The target is a DNA-binding transcriptional regulator of the PadR family, and the sequence shown may be only one domain of it. Regulators of this family typically bind DNA through a winged helix-turn-helix fold. The site is a mixed surface: two helices supply a few apolar and aromatic side chains, and strands and loops surround them with many arginines. Positive charge therefore dominates, broken by a lone glutamate. All effects on binding described here, like the structures themselves, come from computation and not from experiment.

Target sequence: MLKHQRELFAGLIRIHVLVHASHKDIFGLAMMEELRHHGYRIGPGTLYSLLHGMERAGLLRSRLRMVQRRKRRTYRLTAVGRKALESAKAKVDELHHELHEVQPRQITKLLEPL

The binder is a small protein of three helices, and it starts out as follows.

Starting design: DESLEDELVEVIAERAVIVAESGGDESRYLRSQARQVADEEGLSDSELERLFARVDEAVRRRQ

Co-folded model of the target and the binder:
């Protein structure tokens, strides 16, 4: 992913993190691979900085846990993070409708009787 | 597992080449990544050394 595209999609990447954290605790390498499957190629330093920023904002909380034979920093979704995810879902839904809205309603009103 | 580390190697190598081609300090970039990866993923010194030996090889393949 090009540098300017990464900056453009930063909010979407954070929403992906919230979604995955809502299902189970996450760690950096696993999240990096998940983002790649969604078409985001993000480096580890950038992802760790993003995760740390989300923790500072109170959306995630980290702790060290043994995962796959290593003491990894894992992140869990907080109650504040769940509320932010629900708000983000509403905003994504609104944007989706706006992006796909064409003037068929105006045309339909003109073409419908009554 | 090994597929997660394979992906990590490739992403770090690709970024390191970009840094070098942009006139940046490739060695400083790699040291910073090593520190962050070790802190976040819990790699031992020997694991980190092996991982970044692979990163170095991947960088050479791209140049």
């Amino acid at each position: 992913m090009l540098k300017h595209q990464r900056e453009l999609f930063a909010g979407l990447i954070r929403i992906h993190v919230l979604v995955h954290a809502s299902h189970k605790d996450i760690f950096g390498l696993a999240m990096m691979e998940e983002l790649r499957h969604h078409g985001y190629r993000i480096g580890p330093g950038t992802l760790y900085s993003l995760l740390h920023g989300m923790e500072r904002a109170g959306l995630l909380r980290s702790r060290l846990r043994m995962v796959q034979r290593r003491k990894r920093r894992t992140y869990r979704l907080t109650a504040v993070g769940r509320k932010a995810l629900e708000s983000a879902k509403a905003k994504v839904d609104e944007l989706h409708h706006e992006l796909h809205e064409v003037q068929p309603r105006q045309i339909t009103k003109l073409l419908e009787p009554l | 597992d090994e597929s997660l580390e394979d992906e990590l190697v490739e992403v770090i190598a690709e970024r390191a080449v970009i840094v070098a081609e942009s006139g940046g300090d490739e060695s400083r970039y790699l040291r910073s990544q090593a520190r962050q990866v070790a802190d976040e993923e819990g790699l031992s010194d020997s694991e980190l050394e092996r991982l970044f030996a692979r990163v170095d090889e991947a960088v050479r393949r791209r140049q």

On the target, the apolar part of the site is built from F27, L29, M32 and P44, with Y48, H52 and Y75 adding aromatic, partly polar surface. R36, R41, R70, R72 and R73 carry the positive charge, and E33 is the acidic exception. Helix 1 of the binder lays L4, L8 and I12 on the apolar part, while E7 and E14 pair with arginines. Near the end of helix 2, E40 and E41 reach Y48, H52, Y75 and R72. L43, in the loop that follows, and E47, in helix 3, both meet R70. Each variant below is built on the best design so far and compared with it.

The first variant has one mutation, E to D at position 41, in helix 2. The predicted effect is negative, so the starting design remains the best design so far. The original E41 hydrogen-bonds to the backbone of target L29, rests against that residue, hydrogen-bonds to Y48 and forms a salt bridge with R72. D41 keeps the contact with L29 and the bond to Y48 but loses the other two. Elsewhere, E40 gains a salt bridge with target R73, while E5 loses its own with R70. Aspartate has the same charge on a shorter side chain, so reach is the likely problem.

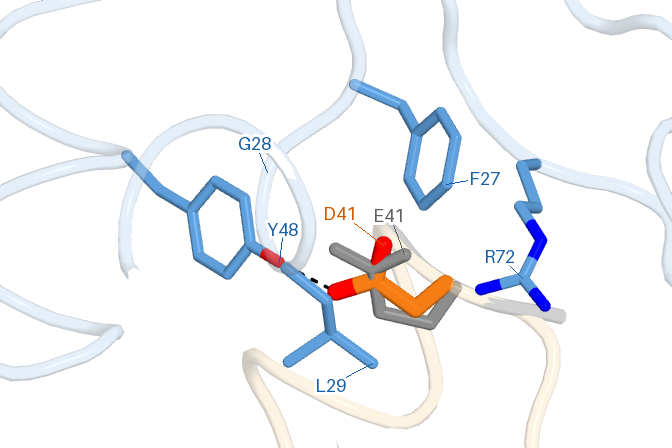
Close-up of E41D, with the old side chain gray, the new one orange and target residues F27, G28, L29, Y48 and R72 in blue. Only one of the repeated predictions is pictured each time, with dashes for its possible hydrogen bonds; a bond that most other predictions lack is treated as absent in the text.

Next comes A to K at position 38, also in helix 2. This mutation is favored by the calculation, and K38 is carried forward in the new best design so far. Neither the alanine nor the lysine makes a steady contact with the target. The one recorded change is at the neighboring E41, which now also rests against target Y48. That contact may help, but it doesn't show how the lysine brings about the gain, which stays largely unexplained.

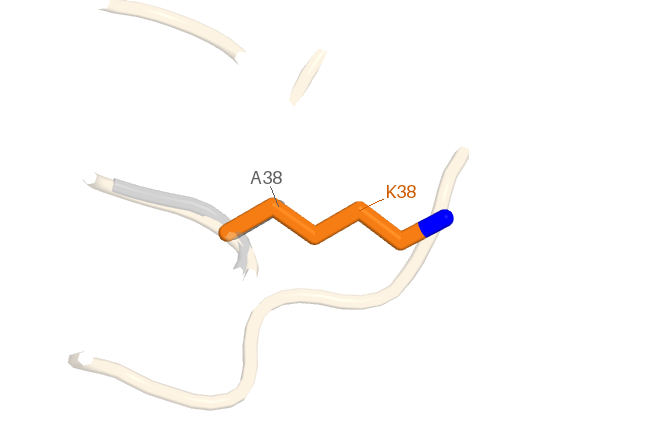
Close-up of A38K, where no target residue lies close enough to be drawn.

Three mutations come together in the following variant: E to K at position 7 and L to I at position 8, both in helix 1, and Q to Y at position 36 in helix 2. The predicted effect is strongly negative, and the best design so far is unchanged. E7 had paired with target R36 and R41; K7 pairs with E33 instead and sits near R36, a like charge. I8 still touches L29 and M32 but no longer P44. Y36 keeps Y48 and adds G45 and a hydrogen bond to S49, and L4 and E41 each pick up a contact as well. Putting a positive charge among arginines is a plausible cost, though the three mutations can't be separated.

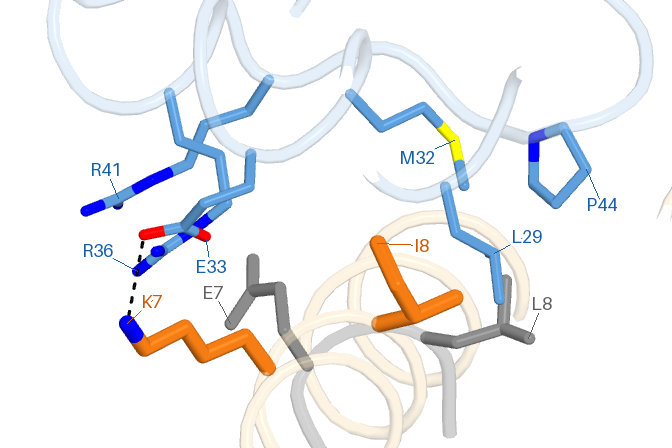
Close-up of E7K and L8I, with target residues L29, M32, E33, R36, R41 and P44.

Helix 2 is changed at two adjacent positions in the next variant, E to K at 40 and E to D at 41. It is strongly disfavored by the calculation, and nothing is carried forward. Before the change, E40 touches target Y48 and R73, hydrogen-bonds to H52 and Y75, and shares a backbone-to-backbone hydrogen bond with R73. E41 holds L29, Y48 and R72. With both mutated, the model finds no placement reliable enough for contacts to be read. Lysine at 40 would bring positive charge toward R73, which may contribute, but the pair can't be split here.

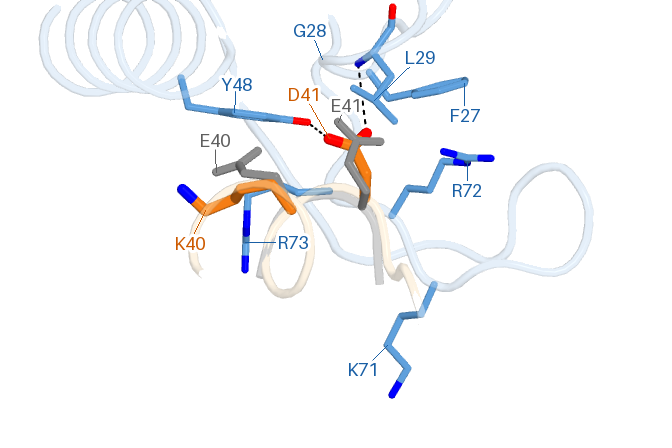
Close-up of E41D and E40K, with target residues F27, G28, L29, Y48, K71, R72 and R73.

Another triple variant has E to K at position 7, E to N at position 10 and G to E at position 42, the last in the loop after helix 2. Again the predicted effect is strongly negative, and the best design so far stands. K7 gives up R36 and R41 for a salt bridge with target E33. E10 had only grazed R41, and N10 makes no steady contact. E42 does well locally: it touches L64, hydrogen-bonds to R70 through its own backbone and pairs with R73. Other contacts shift, among them the loss of E5's salt bridge with R70 and of Q36's contact with Y48. Two acids leave helix 1 where it faces arginines, which may outweigh the gains in the loop.

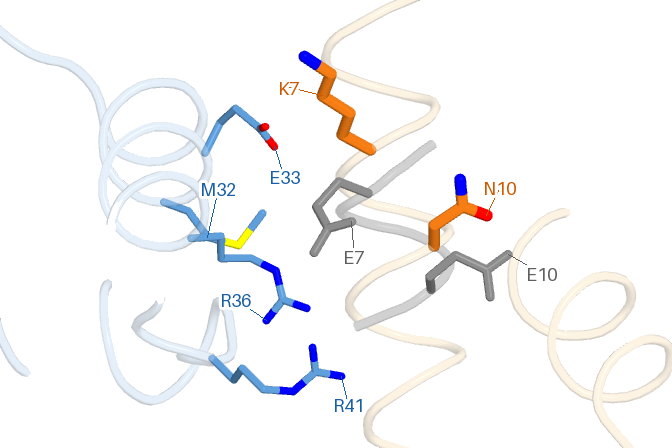
Close-up of E7K and E10N, with target residues M32, E33, R36 and R41.

Two leucines of helix 1 change in the next variant, L to I at position 4 and L to Q at position 8. The combination is disfavored by the calculation, plainly but not drastically, and is not kept. L4 had touched target L29 and E33; I4 keeps only E33. Q8 holds on to L29 and M32 but loses P44. E5 also loses its salt bridge with R70, while E41 gains a contact with G28. The apolar contact shrinks at both positions, which fits the result without showing which mutation matters more.

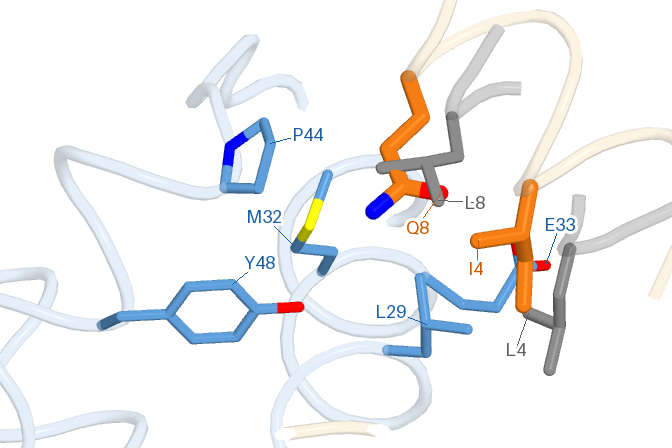
Close-up of L8Q and L4I, with target residues L29, M32, E33, P44 and Y48.

In the next variant L becomes Q at position 4, Q becomes I at position 33 in helix 2, and S becomes T at position 44 in the loop. The predicted effect is positive, and all three mutations enter the new best design so far. Q4 still touches target L29 and E33 and adds a hydrogen bond to E33. I33 gives up the hydrogen bond that Q33 made to the backbone of G45 and only grazes P44 and G45. Position 44 has no steady contact before or after, and V37 lets go of P44. The new bond at position 4 is the clearest gain in contacts, since a polar side chain suits a glutamate, but the credit can't be assigned to one mutation.

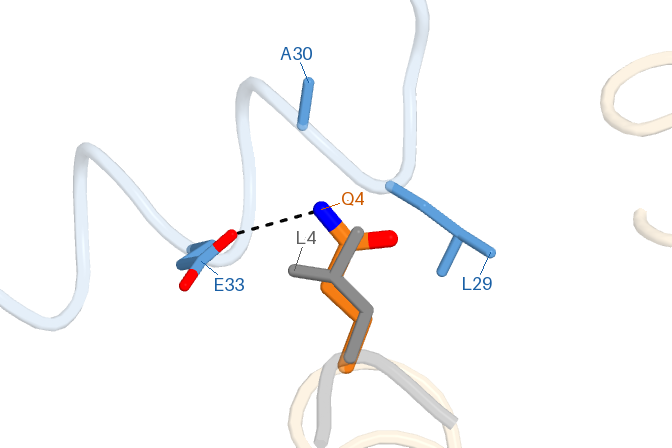
Close-up of L4Q, with target residues L29, A30 and E33.

S to A at position 3, at the start of helix 1, is paired with D to N at position 39 in helix 2. The predicted effect is neutral, and the best design so far is retained. S3 only brushes target R36, and A3 has no steady contact. D39 and N39 alike just graze R73. With so little touching the target at either position, a flat result is unsurprising.

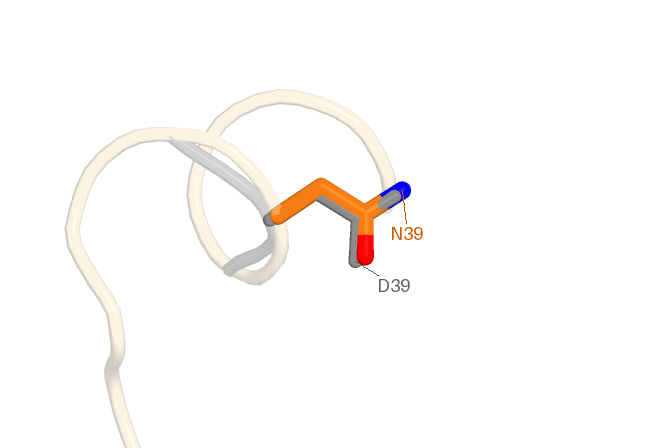
Close-up of D39N, where no target residue lies close enough to be drawn.

E to D at position 41 now returns alone, on a design that also carries Q4, I33, K38 and T44. This time it is strongly disfavored by the calculation, and E41 stays. In this design E41 also touches target Y48, besides its bonds to L29 and Y48 and its salt bridge with R72. For the variant, the model gives no dependable arrangement, so individual losses can't be listed. The shorter side chain is again the likely reason.

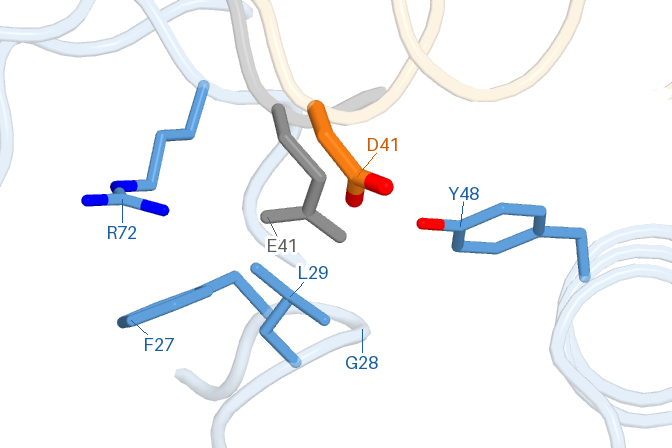
Close-up of E41D, laid onto the earlier design's pose, with target residues F27, G28, L29, Y48 and R72.

Helix 1 then takes two mutations, E to I at position 7 and V to Y at position 11, together with E to D at position 41. The predicted effect is strongly negative, and none of the three is carried forward. I7 trades the salt bridge with target R41 for contact with E33 and R36. Y11 broadens V11's contact with R41 to include M32, I42 and G43. D41 keeps its hydrogen bonds to L29 and Y48 but loses the salt bridge with R72 and the contact with Y48. Q4 also loses its contact with E33. The lost salt bridge is one plausible cause, but this variant alone doesn't isolate it.

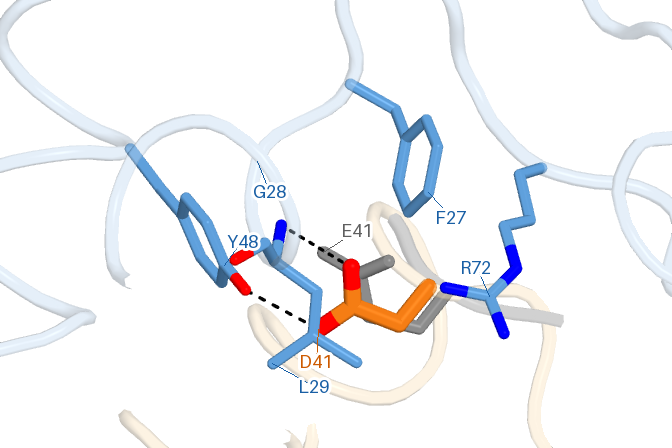
Close-up of E41D, with target residues F27, G28, L29, Y48 and R72.

The next variant joins R to Q at position 15 in helix 1, E to Q at position 41 and E to G at position 47 in helix 3. It is strongly disfavored by the calculation, so the best design so far does not change. R15 had sat near target R6, a like charge, so removing it could have helped. E41 and E47, however, had formed salt bridges with R72 and R70. No trustworthy pose emerges for the variant. Glutamine is close to glutamate in size but has no charge, so the lost acids are a reasonable suspect, without a verdict on each mutation.

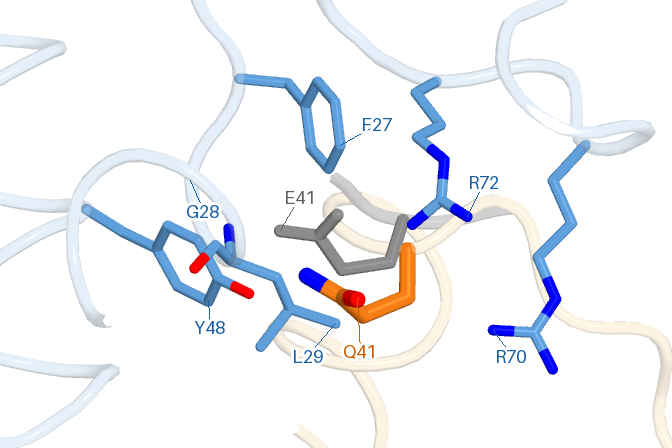
Close-up of E41Q, laid onto the earlier design's pose, with target residues F27, G28, L29, Y48, R70 and R72.

Position 40 is tested by itself with E to P. The predicted effect is strongly negative, and E40 is retained. The glutamate's contacts with target Y48 and R73, its bonds to H52 and Y75 and its backbone bond with R73 can't be traced in the variant, whose modelled pose is unreliable. Proline lacks the carboxylate and fits poorly within a helix, and either could explain the drop.

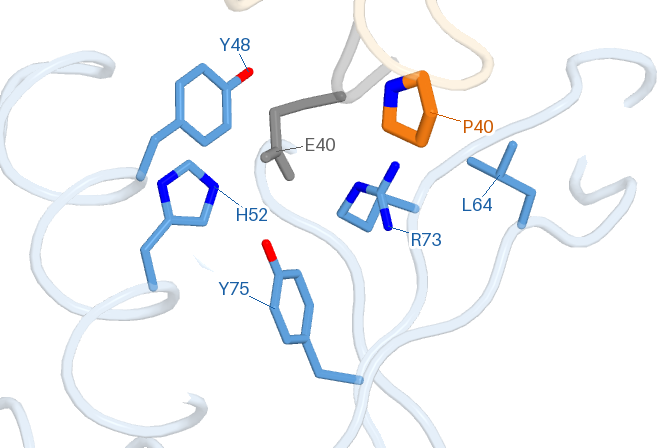
Close-up of E40P, laid onto the earlier design's pose, with target residues Y48, H52, L64, R73 and Y75.

Helix 1 is altered near its start by S to R at position 3 and E to F at position 5. The calculation sees no real difference, and neither mutation is adopted. R3 makes no steady contact. F5 replaces the salt bridge with target R70 by contact with R70 and L29. Q4 leaves L29 and E33 and hydrogen-bonds to R72, V11 reaches P44, and E7 comes near E33, a like charge. Gains and losses seem to balance, though the contacts can't prove it.

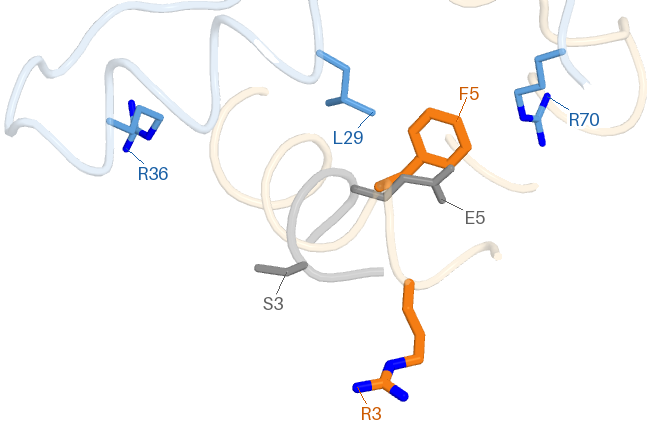
Close-up of E5F and S3R, with target residues L29, R36 and R70.

Back at position 40, the mutation is E to Y. It is strongly disfavored by the calculation, and the best design so far keeps its glutamate. Y40 still touches target Y48 and R73 and keeps the backbone bond with R73, and I33 even gains contact with P44. What disappears is the pair of hydrogen bonds to H52 and Y75. An aromatic ring retains the contact surface but not the acid's charge, which probably matters here.

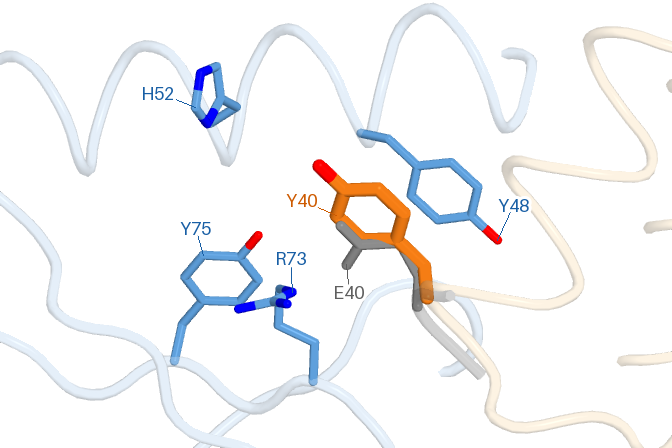
Close-up of E40Y, with target residues Y48, H52, R73 and Y75.

S to R at position 3 reappears, now with E to D at position 41. The predicted effect is strongly negative, and the best design so far is kept. S3 had only grazed target R36, whereas E41 had held L29, Y48 and R72. The model offers no firm pose to compare. D41 alone is already strongly disfavored on this same design, so the shorter acid is enough to account for the result, whatever R3 adds.

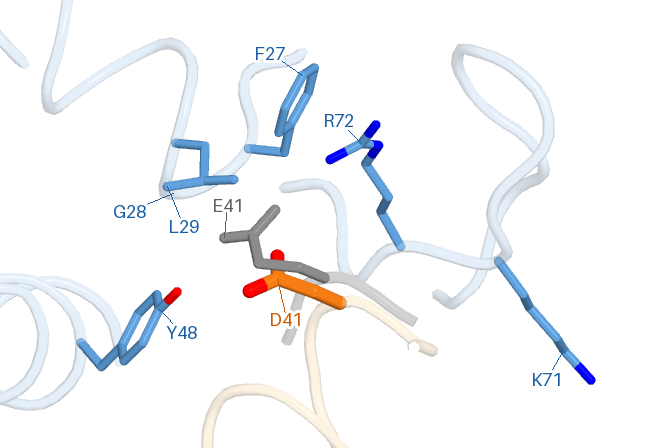
Close-up of E41D, laid onto the earlier design's pose, with target residues F27, G28, L29, Y48, K71 and R72.

The next variant carries L to A at position 43, in the loop, and E to K at position 47, in helix 3. It is strongly disfavored by the calculation, and both original residues stay. L43 rests against target R70, and E47 forms a salt bridge with the same arginine. The variant yields no pose that can be relied on. Alanine offers less surface and lysine reverses the charge facing R70, so both may hurt, in unknown shares.

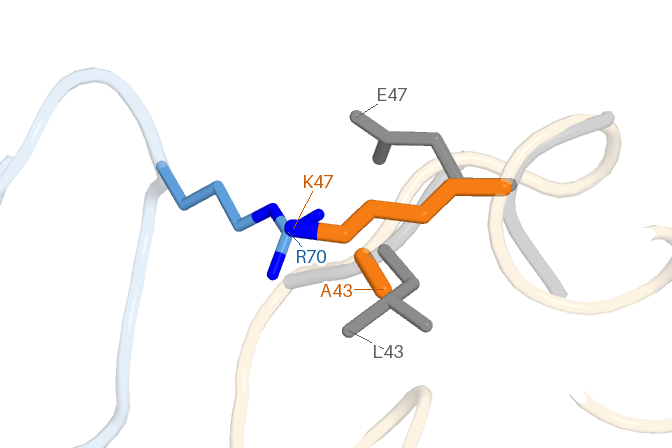
Close-up of L43A and E47K, laid onto the earlier design's pose, with target residue R70.

E to I at position 7 and V to Y at position 11 come back, this time with E41 intact. The predicted effect is positive, and both mutations join the new best design so far. I7 now touches target M32, E33 and R36. Y11 meets M32, R41, I42 and G43 and hydrogen-bonds to R36. Nearby, E10 forms salt bridges with R36 and R41, and S3 hydrogen-bonds to E33. The acid lost at position 7 thus appears to be made up for by E10, while the larger side chains add contact. The earlier variant with these same two mutations differs only in D41, so that comparison does isolate the cost of shortening E41.

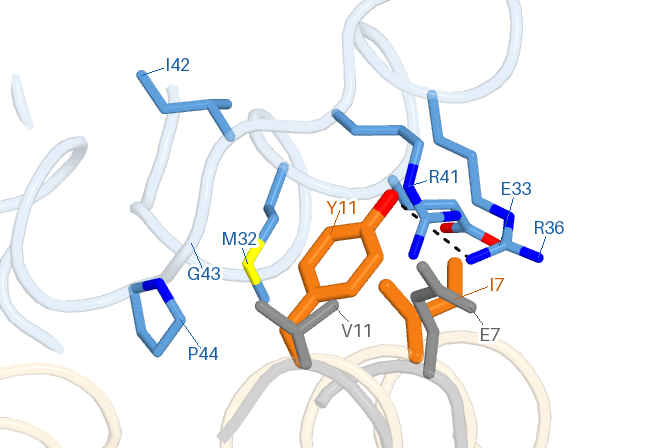
Close-up of V11Y and E7I, with target residues M32, E33, R36, R41, I42, G43 and P44.

E to M at position 40 follows, on the design with I7 and Y11. The predicted effect is strongly negative, and E40 remains. M40 touches target Y48, H52, R73 and Y75 and keeps the backbone bond with R73, so contact is not lacking. The hydrogen bonds to H52 and Y75 are gone, however. As with tyrosine, an uncharged side chain appears unable to replace the acid.

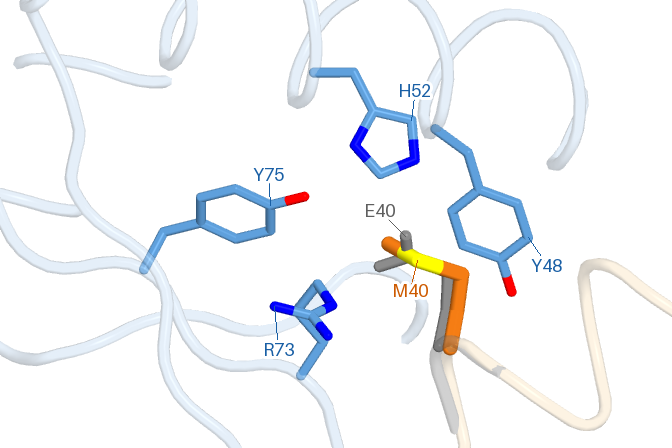
Close-up of E40M, with target residues Y48, H52, R73 and Y75.

The best design overall is therefore the one that gained I7 and Y11. It differs from the start by L4Q, E7I, V11Y, Q33I, A38K and S44T, and the calculation favors it strongly over the starting design, with a confidently modelled interface.

Final design: DESQEDILVEYIAERAVIVAESGGDESRYLRSIARQVKDEEGLTDSELERLFARVDEAVRRRQ

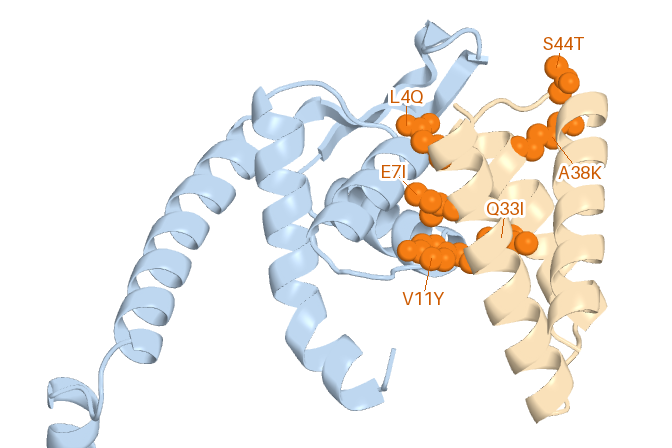
The whole final complex, with the target pale blue, the binder pale orange and the side chains that differ from the start shown as orange spheres.

What the predictions favor, above all, is a pair of glutamates at the end of helix 2. E40 serves target Y48, H52, R73 and Y75, and every replacement tried there is strongly disfavored: proline, tyrosine and methionine alone, and lysine alongside D41. Filling the space is not enough; the acid seems to be needed. E41 serves L29, Y48 and R72 and seems to need both its charge and its length. Aspartate is disfavored every time, alone or in company, and glutamine fails in the one combination that includes it.

Along helix 1, the predictions favor a mixed face. Isoleucine at 7 and tyrosine at 11 do well as a pair over M32, E33, R36 and the R41 loop, with E10 and E14 supplying negative charge to the arginines. Glutamine at 4 suits E33, though it was favored only together with I33 and T44. Leucine at 8 covers L29, M32 and P44, and the sets that replace it with isoleucine or glutamine are disfavored.

Around R70, keeping L43 and E47 is the safer choice, although their mutations were never tested singly. Lysine facing the arginines, at 7, 40 or 47, appears only in disfavored combinations and is best avoided. Lysine at 38, away from the target, is favored for reasons the contacts leave open. Positions 3 and 39 touch the target weakly at most in the variants that change them, and seem to tolerate change.